# Minibinder variants against a Bacteroidota carrier domain-containing protein

The target is a carrier domain-containing protein from a Bacteroidota bacterium.

Target sequence: MDKREIREFVVGLLKEKLLLFDISGDELNDKFDLVKSGLLDSMAFIDLIAETEEKYEIEIDFEKLADSPGFSTMGGLISFIINA

Starting binder sequence: MLKEILQKKQKKAEEFFSKAYKKYKGNDEPYKGLYRLLLILFEMDAEYYGRLLAEAKDDDEKIKILEKFSEIGEEAVKFMEALSQ

In silico complex, binder last:
């Protein structure tokens, strides 16, 4: 897994919502918060985590994720997935 | 339409619960981390919808915003109830 591949996967999952919110790739930077922006609600974020676990055949430690600063940002999420 | 929305939310909860069970099988507190994560995420939802309410132009818009937030809260409660069974 590399950072670019994971970002492309996540962006792919978000495609319809990004179009709905009119969010460009430039706006979807590492600091963009997927939940605080309103792009994903609580359950949609959990579903994204579940899709990621299935795609990469990994187990995400929810307690560690919850303790990770910026876990709901693009950069924080991707970094967590790489180190999982 | 409402029935279909509720069915989708229930299906998502069941799928996530099944994955959580497999992940924490044999643990004394199998959903502790997930519960904490959900509470933090729901607080973010509350802050976002609070901002939308502050910017709402009229009562019709406020009602729609409150309805969406209520749906998120209802789904989260049902999900947590399923985990505690």
């Amino acid at each position: 897994m590399d950072k670019r591949e994971i970002r492309e996967f996540v962006v792919g999952l978000l495609k319809e919502k990004l179009l709905l919110f009119d969010i460009s790739g430039d706006e979807l930077n590492d600091k963009f918060d997927l939940v605080k922006s309103g792009l994903l609600d609580s359950m949609a974020f959990i579903d994204l985590i579940a899709e990621t676990e299935e795609k990469y055949e990994i187990e995400i430690d929810f307690e560690k994720l919850a303790d990770s600063p910026g876990f709901s940002t693009m950069g924080g999420l991707i970094s967590f997935i790489i180190n999982a | 339409m409402l029935k279909e929305i509720l069915q989708k939310k229930q299906k998502k909860a069941e799928e996530f619960f099944s994955k959580a069970y497999k992940k924490y099988k044999g643990n004394d507190e199998p959903y502790k981390g997930l519960y904490r994560l959900l509470l933090i995420l729901f607080e973010m939802d509350a802050e976002y919808y609070g901002r939308l309410l502050a910017e709402a132009k009229d009562d019709d818009e406020k009602i729609k915003i409150l309805e969406k937030f209520s749906e998120i809260g209802e789904e989260a409660v049902k999900f947590m109830e399923a985990l505690s069974q």

All structures and outcomes here come from computer predictions, and none has been measured in an experiment.

## 1. G33S/L34V

Is G33S/L34V predicted to be harmful or helpful? Harmful, apparently. In the binder's second helix, Ser33 rests against target Glu63, which glycine only grazed. Val34 keeps leucine's contact with target Phe62, but binder Leu37 loses target Ile46. The shorter valine may loosen this hydrophobic cluster, though the two substitutions are not separated here. The starting design remains the parent.

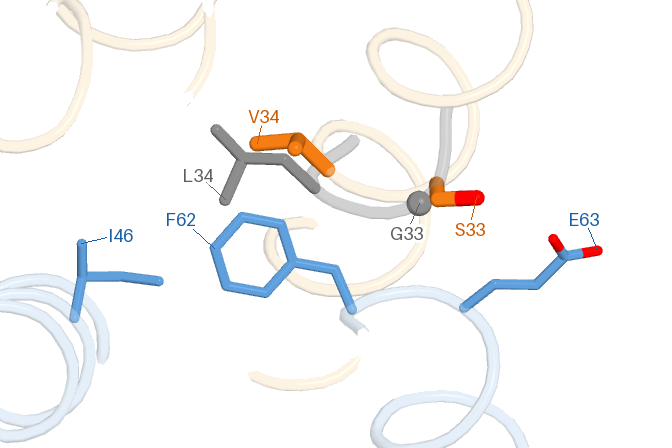
G33S/L34V beside target Ile46, Phe62 and Glu63, with old side chains in gray, new ones in orange and target residues in blue. These views use one predicted model apiece and draw its polar contacts as dashes; the text counts only contacts that most of the models share.

## 2. Y35F

Is predicted binding gained or reduced with Y35F? Neither; it is essentially unchanged. Neither ring at this second-helix position makes a lasting contact with the target, so the tyrosine hydroxyl seems dispensable. The parent keeps Tyr35.

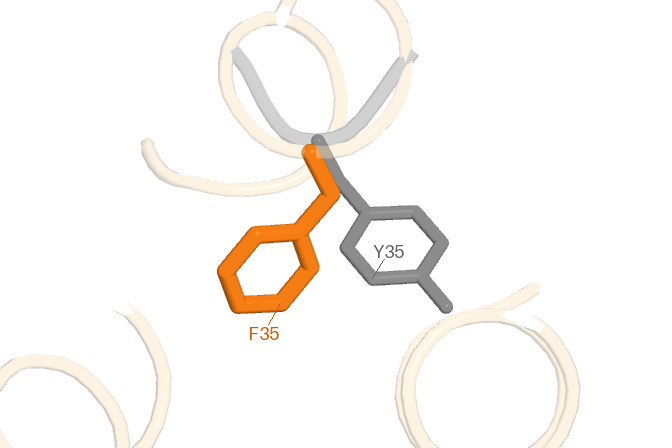
Y35F, with no target residue near enough to draw.

## 3. R36K/I72N

Is binding expected to get worse or better with R36K/I72N? Worse, most likely. Binder Lys36 retains arginine's salt bridge to target Asp67, adds one to Glu63 and touches Ala66. On the third helix, Asn72 meets target Asp41 as isoleucine did. Binder Leu37 loses target Leu65, which may outweigh the extra charge pairing, but the contacts give no clear explanation. Both substitutions are dropped.

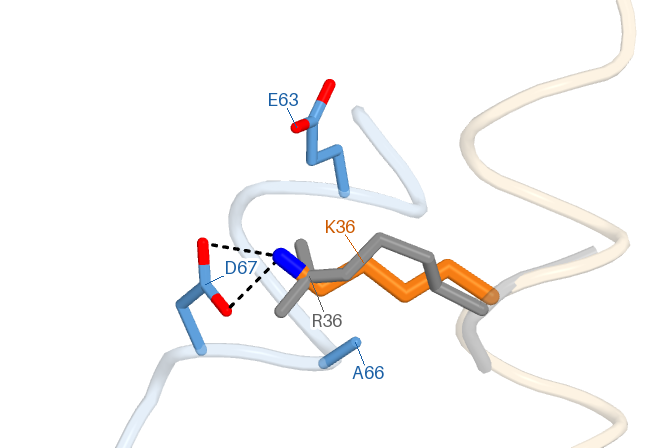
R36K near target Glu63, Ala66 and Asp67.

## 4. R51M

Does R51M leave predicted binding unchanged? Yes, more or less. Arg51, late in the binder's second helix, donates a hydrogen bond to the backbone of target Lys36. Methionine cannot do this and finds no stable contact instead. The bond evidently adds little, perhaps because water can replace it. The parent stays as it is.

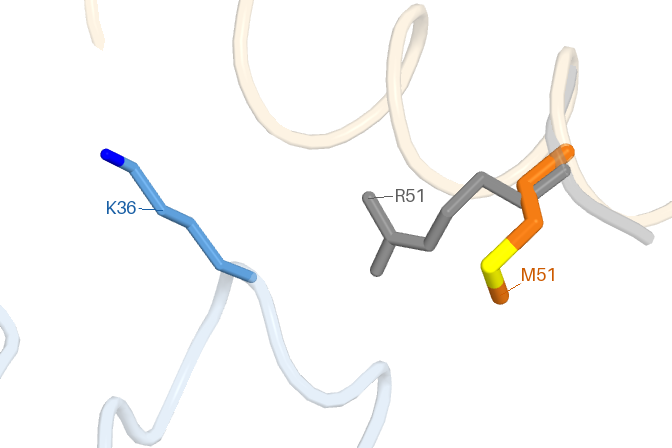
R51M near target Lys36.

## 5. K23Y/R36H

Does K23Y/R36H make the modelled binder stickier? No, far less sticky, and the variant cannot be placed reliably on the target. In the parent, first-helix Lys23 pairs with target Glu53, lies against Glu59 and Ile60, and hydrogen-bonds to the Ile60 backbone, while binder Arg36 pairs with target Asp67. Tyrosine and histidine are largely uncharged, so losing both positive charges against this acidic surface is a plausible cause. Neither is kept.

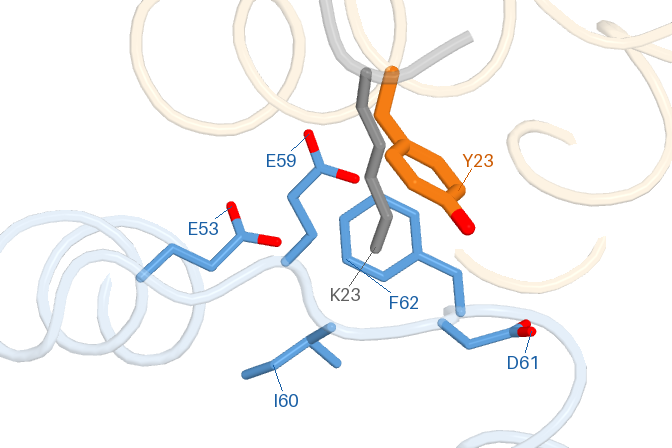
K23Y, with the variant laid onto the parent's pose, near target Glu53, Glu59, Ile60, Asp61 and Phe62.

## 6. F16S/G33S

Is F16S/G33S harmful or helpful in the prediction? Helpful, apparently. First-helix Phe16 lay against target Ile46, Ala50 and Phe62, and serine gives up all three. Binder Ser33 makes fuller contact with target Phe62 and Glu63 than glycine did. Binder Ala76 gains target Met43, although Leu37 loses target Phe62 and binder Glu29 approaches the like-charged target Glu63.

The contacts alone do not explain the gain. Removing a bulky ring may let the helices settle differently, but neither substitution is tested alone. This variant becomes the parent.

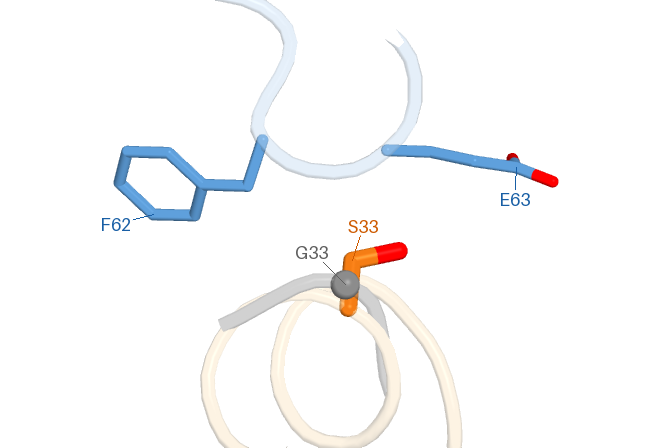
G33S beside target Phe62 and Glu63.

## 7. L34N/L37D

Is computed binding gained or reduced with L34N/L37D? Greatly reduced, with no dependable binding arrangement. In the parent's second helix, Leu34 touches target Phe62, and Leu37 sits against target Leu65, Ala66 and Phe71. Burying an amide and a carboxylate on this oily patch would cost them their bonds to water, and nearby acidic residues may also repel the aspartate. Both leucines stay.

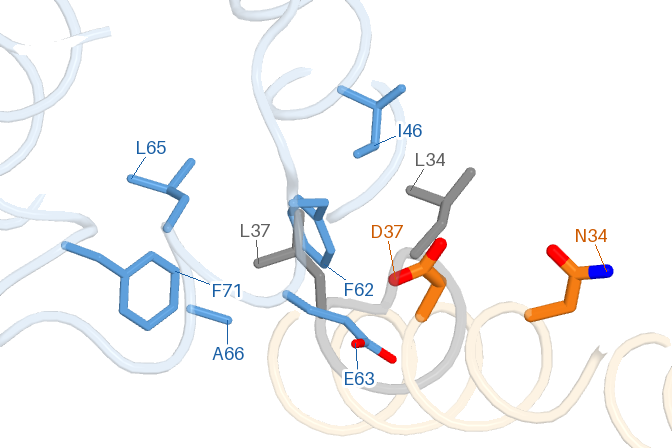
L34N/L37D among target Ile46, Phe62, Glu63, Leu65, Ala66 and Phe71.

## 8. P30K

Does the model expect worse or better binding with P30K? Better, most likely. Pro30, early in the binder's second helix, only brushes target Phe62. Lysine lies along that ring, forms salt bridges with target Glu53 and Glu59, and hydrogen-bonds to the Ile60 backbone. Its long chain and charged tip seem well suited to a hydrophobic spot bordered by acids.

Binder Lys19 also gains target Ala50 and a salt bridge to Glu51. The close approach of binder Glu29 to target Glu63 disappears, as does the contact of binder Ala76 with target Met43. P30K is carried into the new parent.

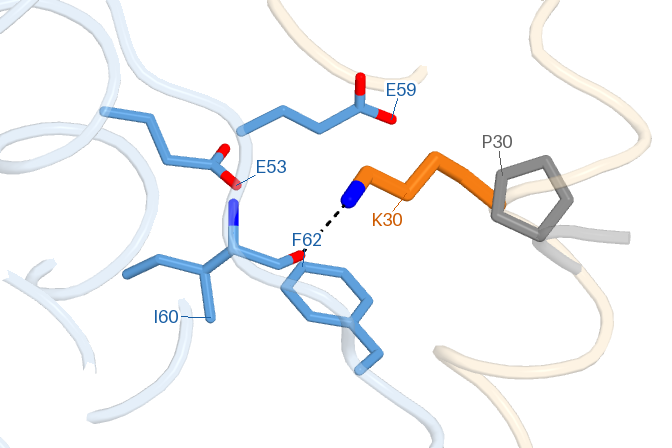
P30K near target Glu53, Glu59, Ile60 and Phe62.

## 9. K23V/Y24R

Does K23V/Y24R leave predicted binding unchanged? No, binding goes down. By now, first-helix Lys23 and Tyr24 both rest on target Ala50 and Glu53, with the tyrosine also touching Phe62 and hydrogen-bonding to Glu53. Neither replacement holds a contact, and binder Lys19 loses target Ala50 and Glu51. This stretch seems to lose its grip, so simply placing an arginine near acidic residues is not enough. The parent is retained.

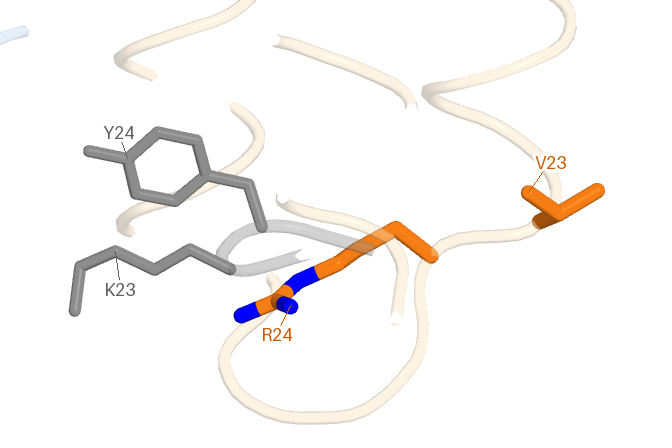
K23V/Y24R, with the old binder laid onto the new pose and no target residue close enough to draw.

## 10. D45M/I72N

Is D45M/I72N predicted to make the binder stickier? Yes, stickier. Second-helix Asp45 touches target Asp41 and Ser42 and hydrogen-bonds to the serine's side chain and backbone. Methionine keeps the contacts without those bonds, while binder Asn72 only skims Asp41. Binder Glu47 gains target Lys36, binder Lys30 loses its bridge to target Glu59, and binder Leu38 loses target Met43.

Removing a negative charge beside Asp41 may be worth more than the hydrogen bonds. However, I72N has appeared in both a weaker and a stronger variant, and neither substitution is isolated. Both pass into the new parent.

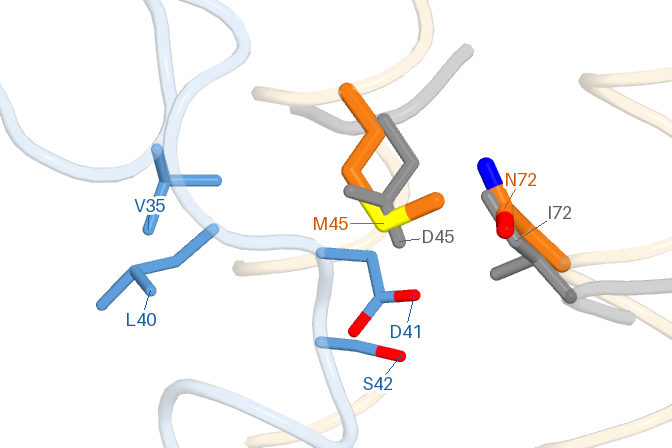
D45M/I72N near target Val35, Leu40, Asp41 and Ser42.

## 11. A20I

Does the model find A20I harmful or helpful? Very harmful, apparently. First-helix Ala20 sits against target Ile46 and Asp47, with a backbone hydrogen bond to Asp47. Isoleucine keeps only Ile46. Binder Lys19, Tyr24 and Leu37 lose target Glu51, Ala50 and Leu65, respectively, although binder Lys23 gains a salt bridge to target Glu53. The branched side chain probably wedges a snug interface apart. Ala20 stays.

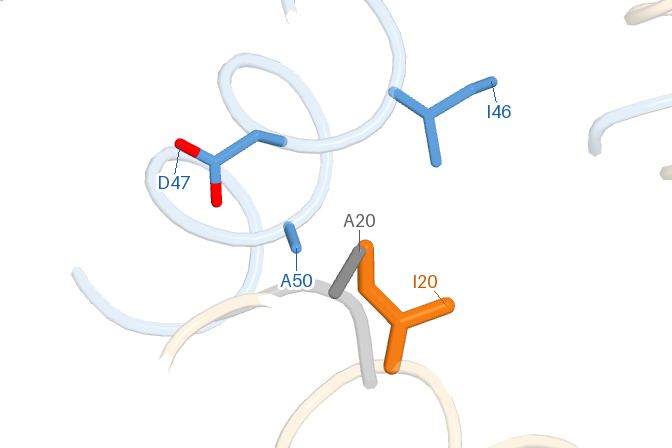
A20I beside target Ile46, Asp47 and Ala50.

## 12. L34V/L38F

Is modelled binding gained or reduced with L34V/L38F? Sharply reduced. In the second helix, Val34 still touches target Ile46 and Phe62, and Phe38 presses on target Ser42 and Ile46, which leucine scarcely reached. Binder Lys23 gains a bridge to target Glu53, but binder Leu37 loses target Ile46 and Leu65, and binder Glu47 loses target Lys36. Reshaping the neighbours of Leu37 may unseat it. The variant is set aside.

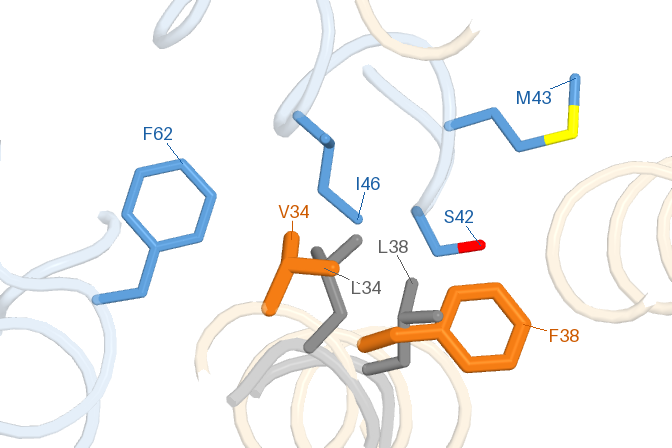
L34V/L38F near target Ser42, Met43, Ile46 and Phe62.

## 13. A20I/R36K

Should A20I/R36K bind worse or better, according to the prediction? Much worse, most likely. Binder Lys36 preserves the salt bridges that arginine now makes to target Glu63 and Asp67. Binder Ile20 touches target Ile46 and Asp47 but lacks the backbone hydrogen bond, and binder Lys19, Tyr24 and Leu37 lose the same contacts as in variant 11. A20I alone could account for the decline, leaving the effect of R36K unclear. Neither is adopted.

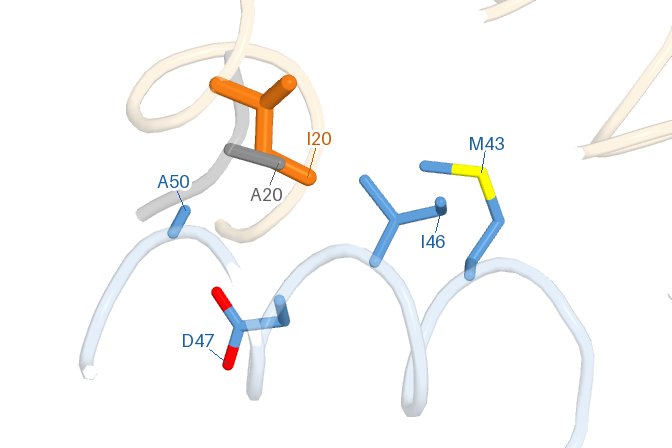
A20I near target Met43, Ile46, Asp47 and Ala50.

## 14. A20I/M44I

Does A20I/M44I leave computed binding unchanged? No, binding falls steeply. Binder Ile20 again lacks the backbone bond to target Asp47. Second-helix Met44 spans target Val35, Lys36, Phe71 and Ser72, whereas the shorter isoleucine misses Ser72. Binder Lys23 and Lys30 gain salt bridges, while Lys19 loses target Glu51 and Arg36 its bridge to target Glu63. Since A20I is so costly alone, any share due to M44I is uncertain. The parent stands.

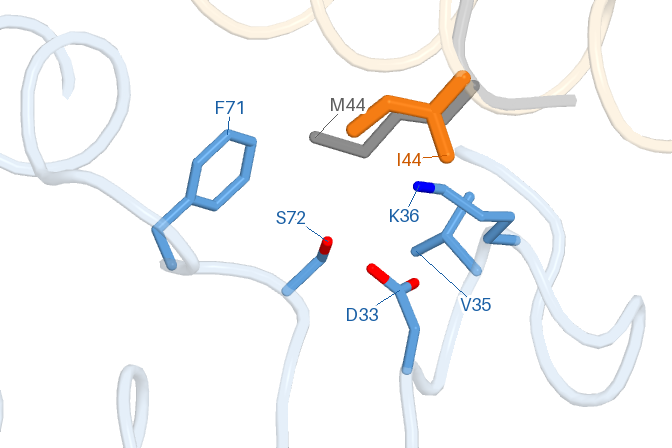
M44I near target Asp33, Val35, Lys36, Phe71 and Ser72.

## 15. L34V/M44I

Does L34V/M44I make the binder stickier in the model? No, much less sticky. Binder Val34 keeps target Phe62 but loses Ile46, and binder Ile44 again misses target Ser72. Between them, Leu37 loses target Ile46 and Leu65. New contacts from binder Ser18 to target Asp47 and from binder Leu38 to target Ile46 do not compensate. Both replacements branch close to the backbone, which may limit their reach and destabilise the helix. Neither is kept.

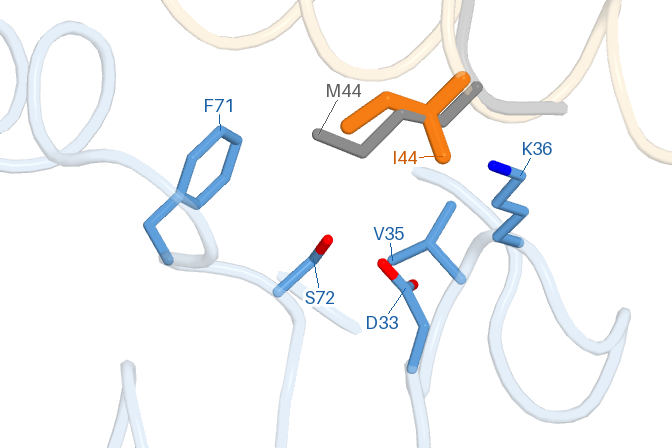
M44I beside target Asp33, Val35, Lys36, Phe71 and Ser72.

## 16. D28K/L34V

Is D28K/L34V expected to be harmful or helpful? Harmful, apparently. Position 28, at the start of the second helix, has no lasting target contact with either charge. Binder Val34 again loses target Ile46. Binder Glu47 and Glu75 lose target Lys36 and Met43, respectively, while binder Lys23 gains a bridge to target Glu53. Every variant containing L34V fares worse, making valine the likelier cause, although it is never tested alone. The parent is unchanged.

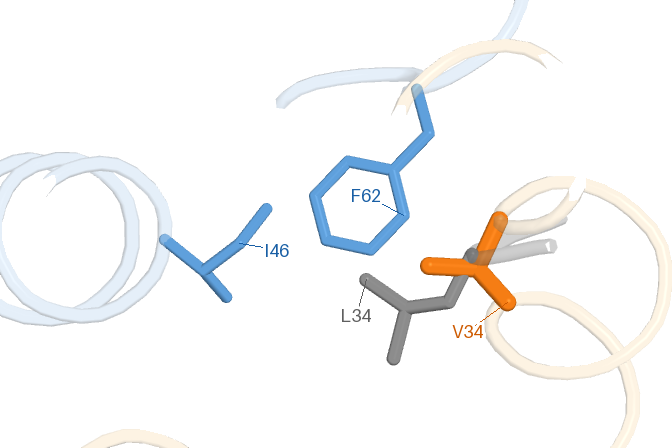
L34V beside target Ile46 and Phe62.

## 17. S16K/V77I

Is predicted binding gained or reduced with S16K/V77I? Neither; it stays about level. Position 16 in the first helix and position 77 in the third have no persistent target contact before or after, which probably explains the tolerance. The substitutions are not carried forward.

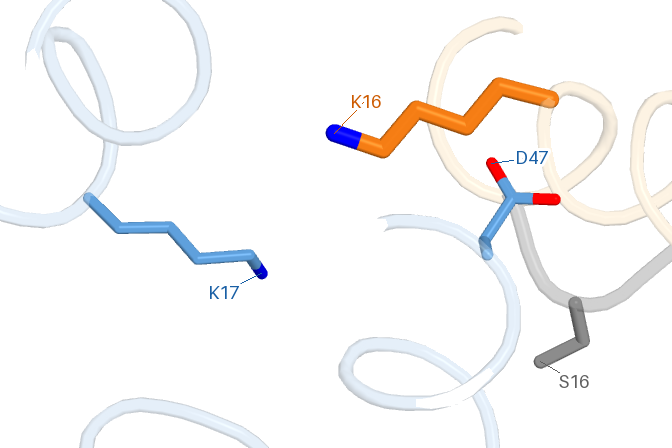
S16K, with the old binder laid onto the new pose, near target Lys17 and Asp47.

## The final design and what the target wants

The best design is variant 10, carrying F16S/P30K/G33S/D45M/I72N. It is predicted to bind far better than the starting design, and its interface is modelled with confidence.

Final binder sequence: MLKEILQKKQKKAEESFSKAYKKYKGNDEKYKSLYRLLLILFEMMAEYYGRLLAEAKDDDEKIKILEKFSENGEEAVKFMEALSQ

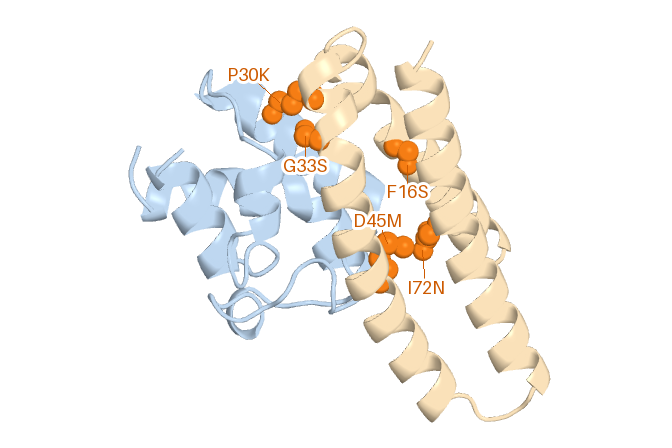
The final complex, with the target in pale blue, the binder in pale orange and side chains that differ from the start as orange spheres.

The predictions favor a hydrophobic second helix at the centre of the interface. Binder Leu34, Leu37, Ile40, Leu41 and Met44 cover a target surface built from Val35, Phe45, Ile46, Phe62, Leu65, Ala66 and Phe71. Positions 40 and 41 are never varied, so their importance is inferred from contacts alone.

Around this core, the predictions favor positive side chains that reach the target's acids: binder Lys30 to Glu53, Arg36 to Glu63 and Asp67, and Lys19 to Glu54. P30K is the only improvement traced to a single substitution. The first helix appears to need a small residue at position 20, against target Ile46 and Asp47, and does better with Lys23 and Tyr24 than with valine and arginine. Beside target Asp41, the favored pair is the uncharged Met45 and Asn72. Binder positions 35 and 51 tolerate the changes tried, as do 16 and 77 together.

The predictions argue against bulk at binder position 20, polar residues at 34 and 37 together, and removing the charges at 23 and 36 together. Valine at 34 and isoleucine at 44 also look unfavorable, though the evidence comes only from paired substitutions. Extra salt bridges repeatedly fail to rescue variants whose close packing is disturbed.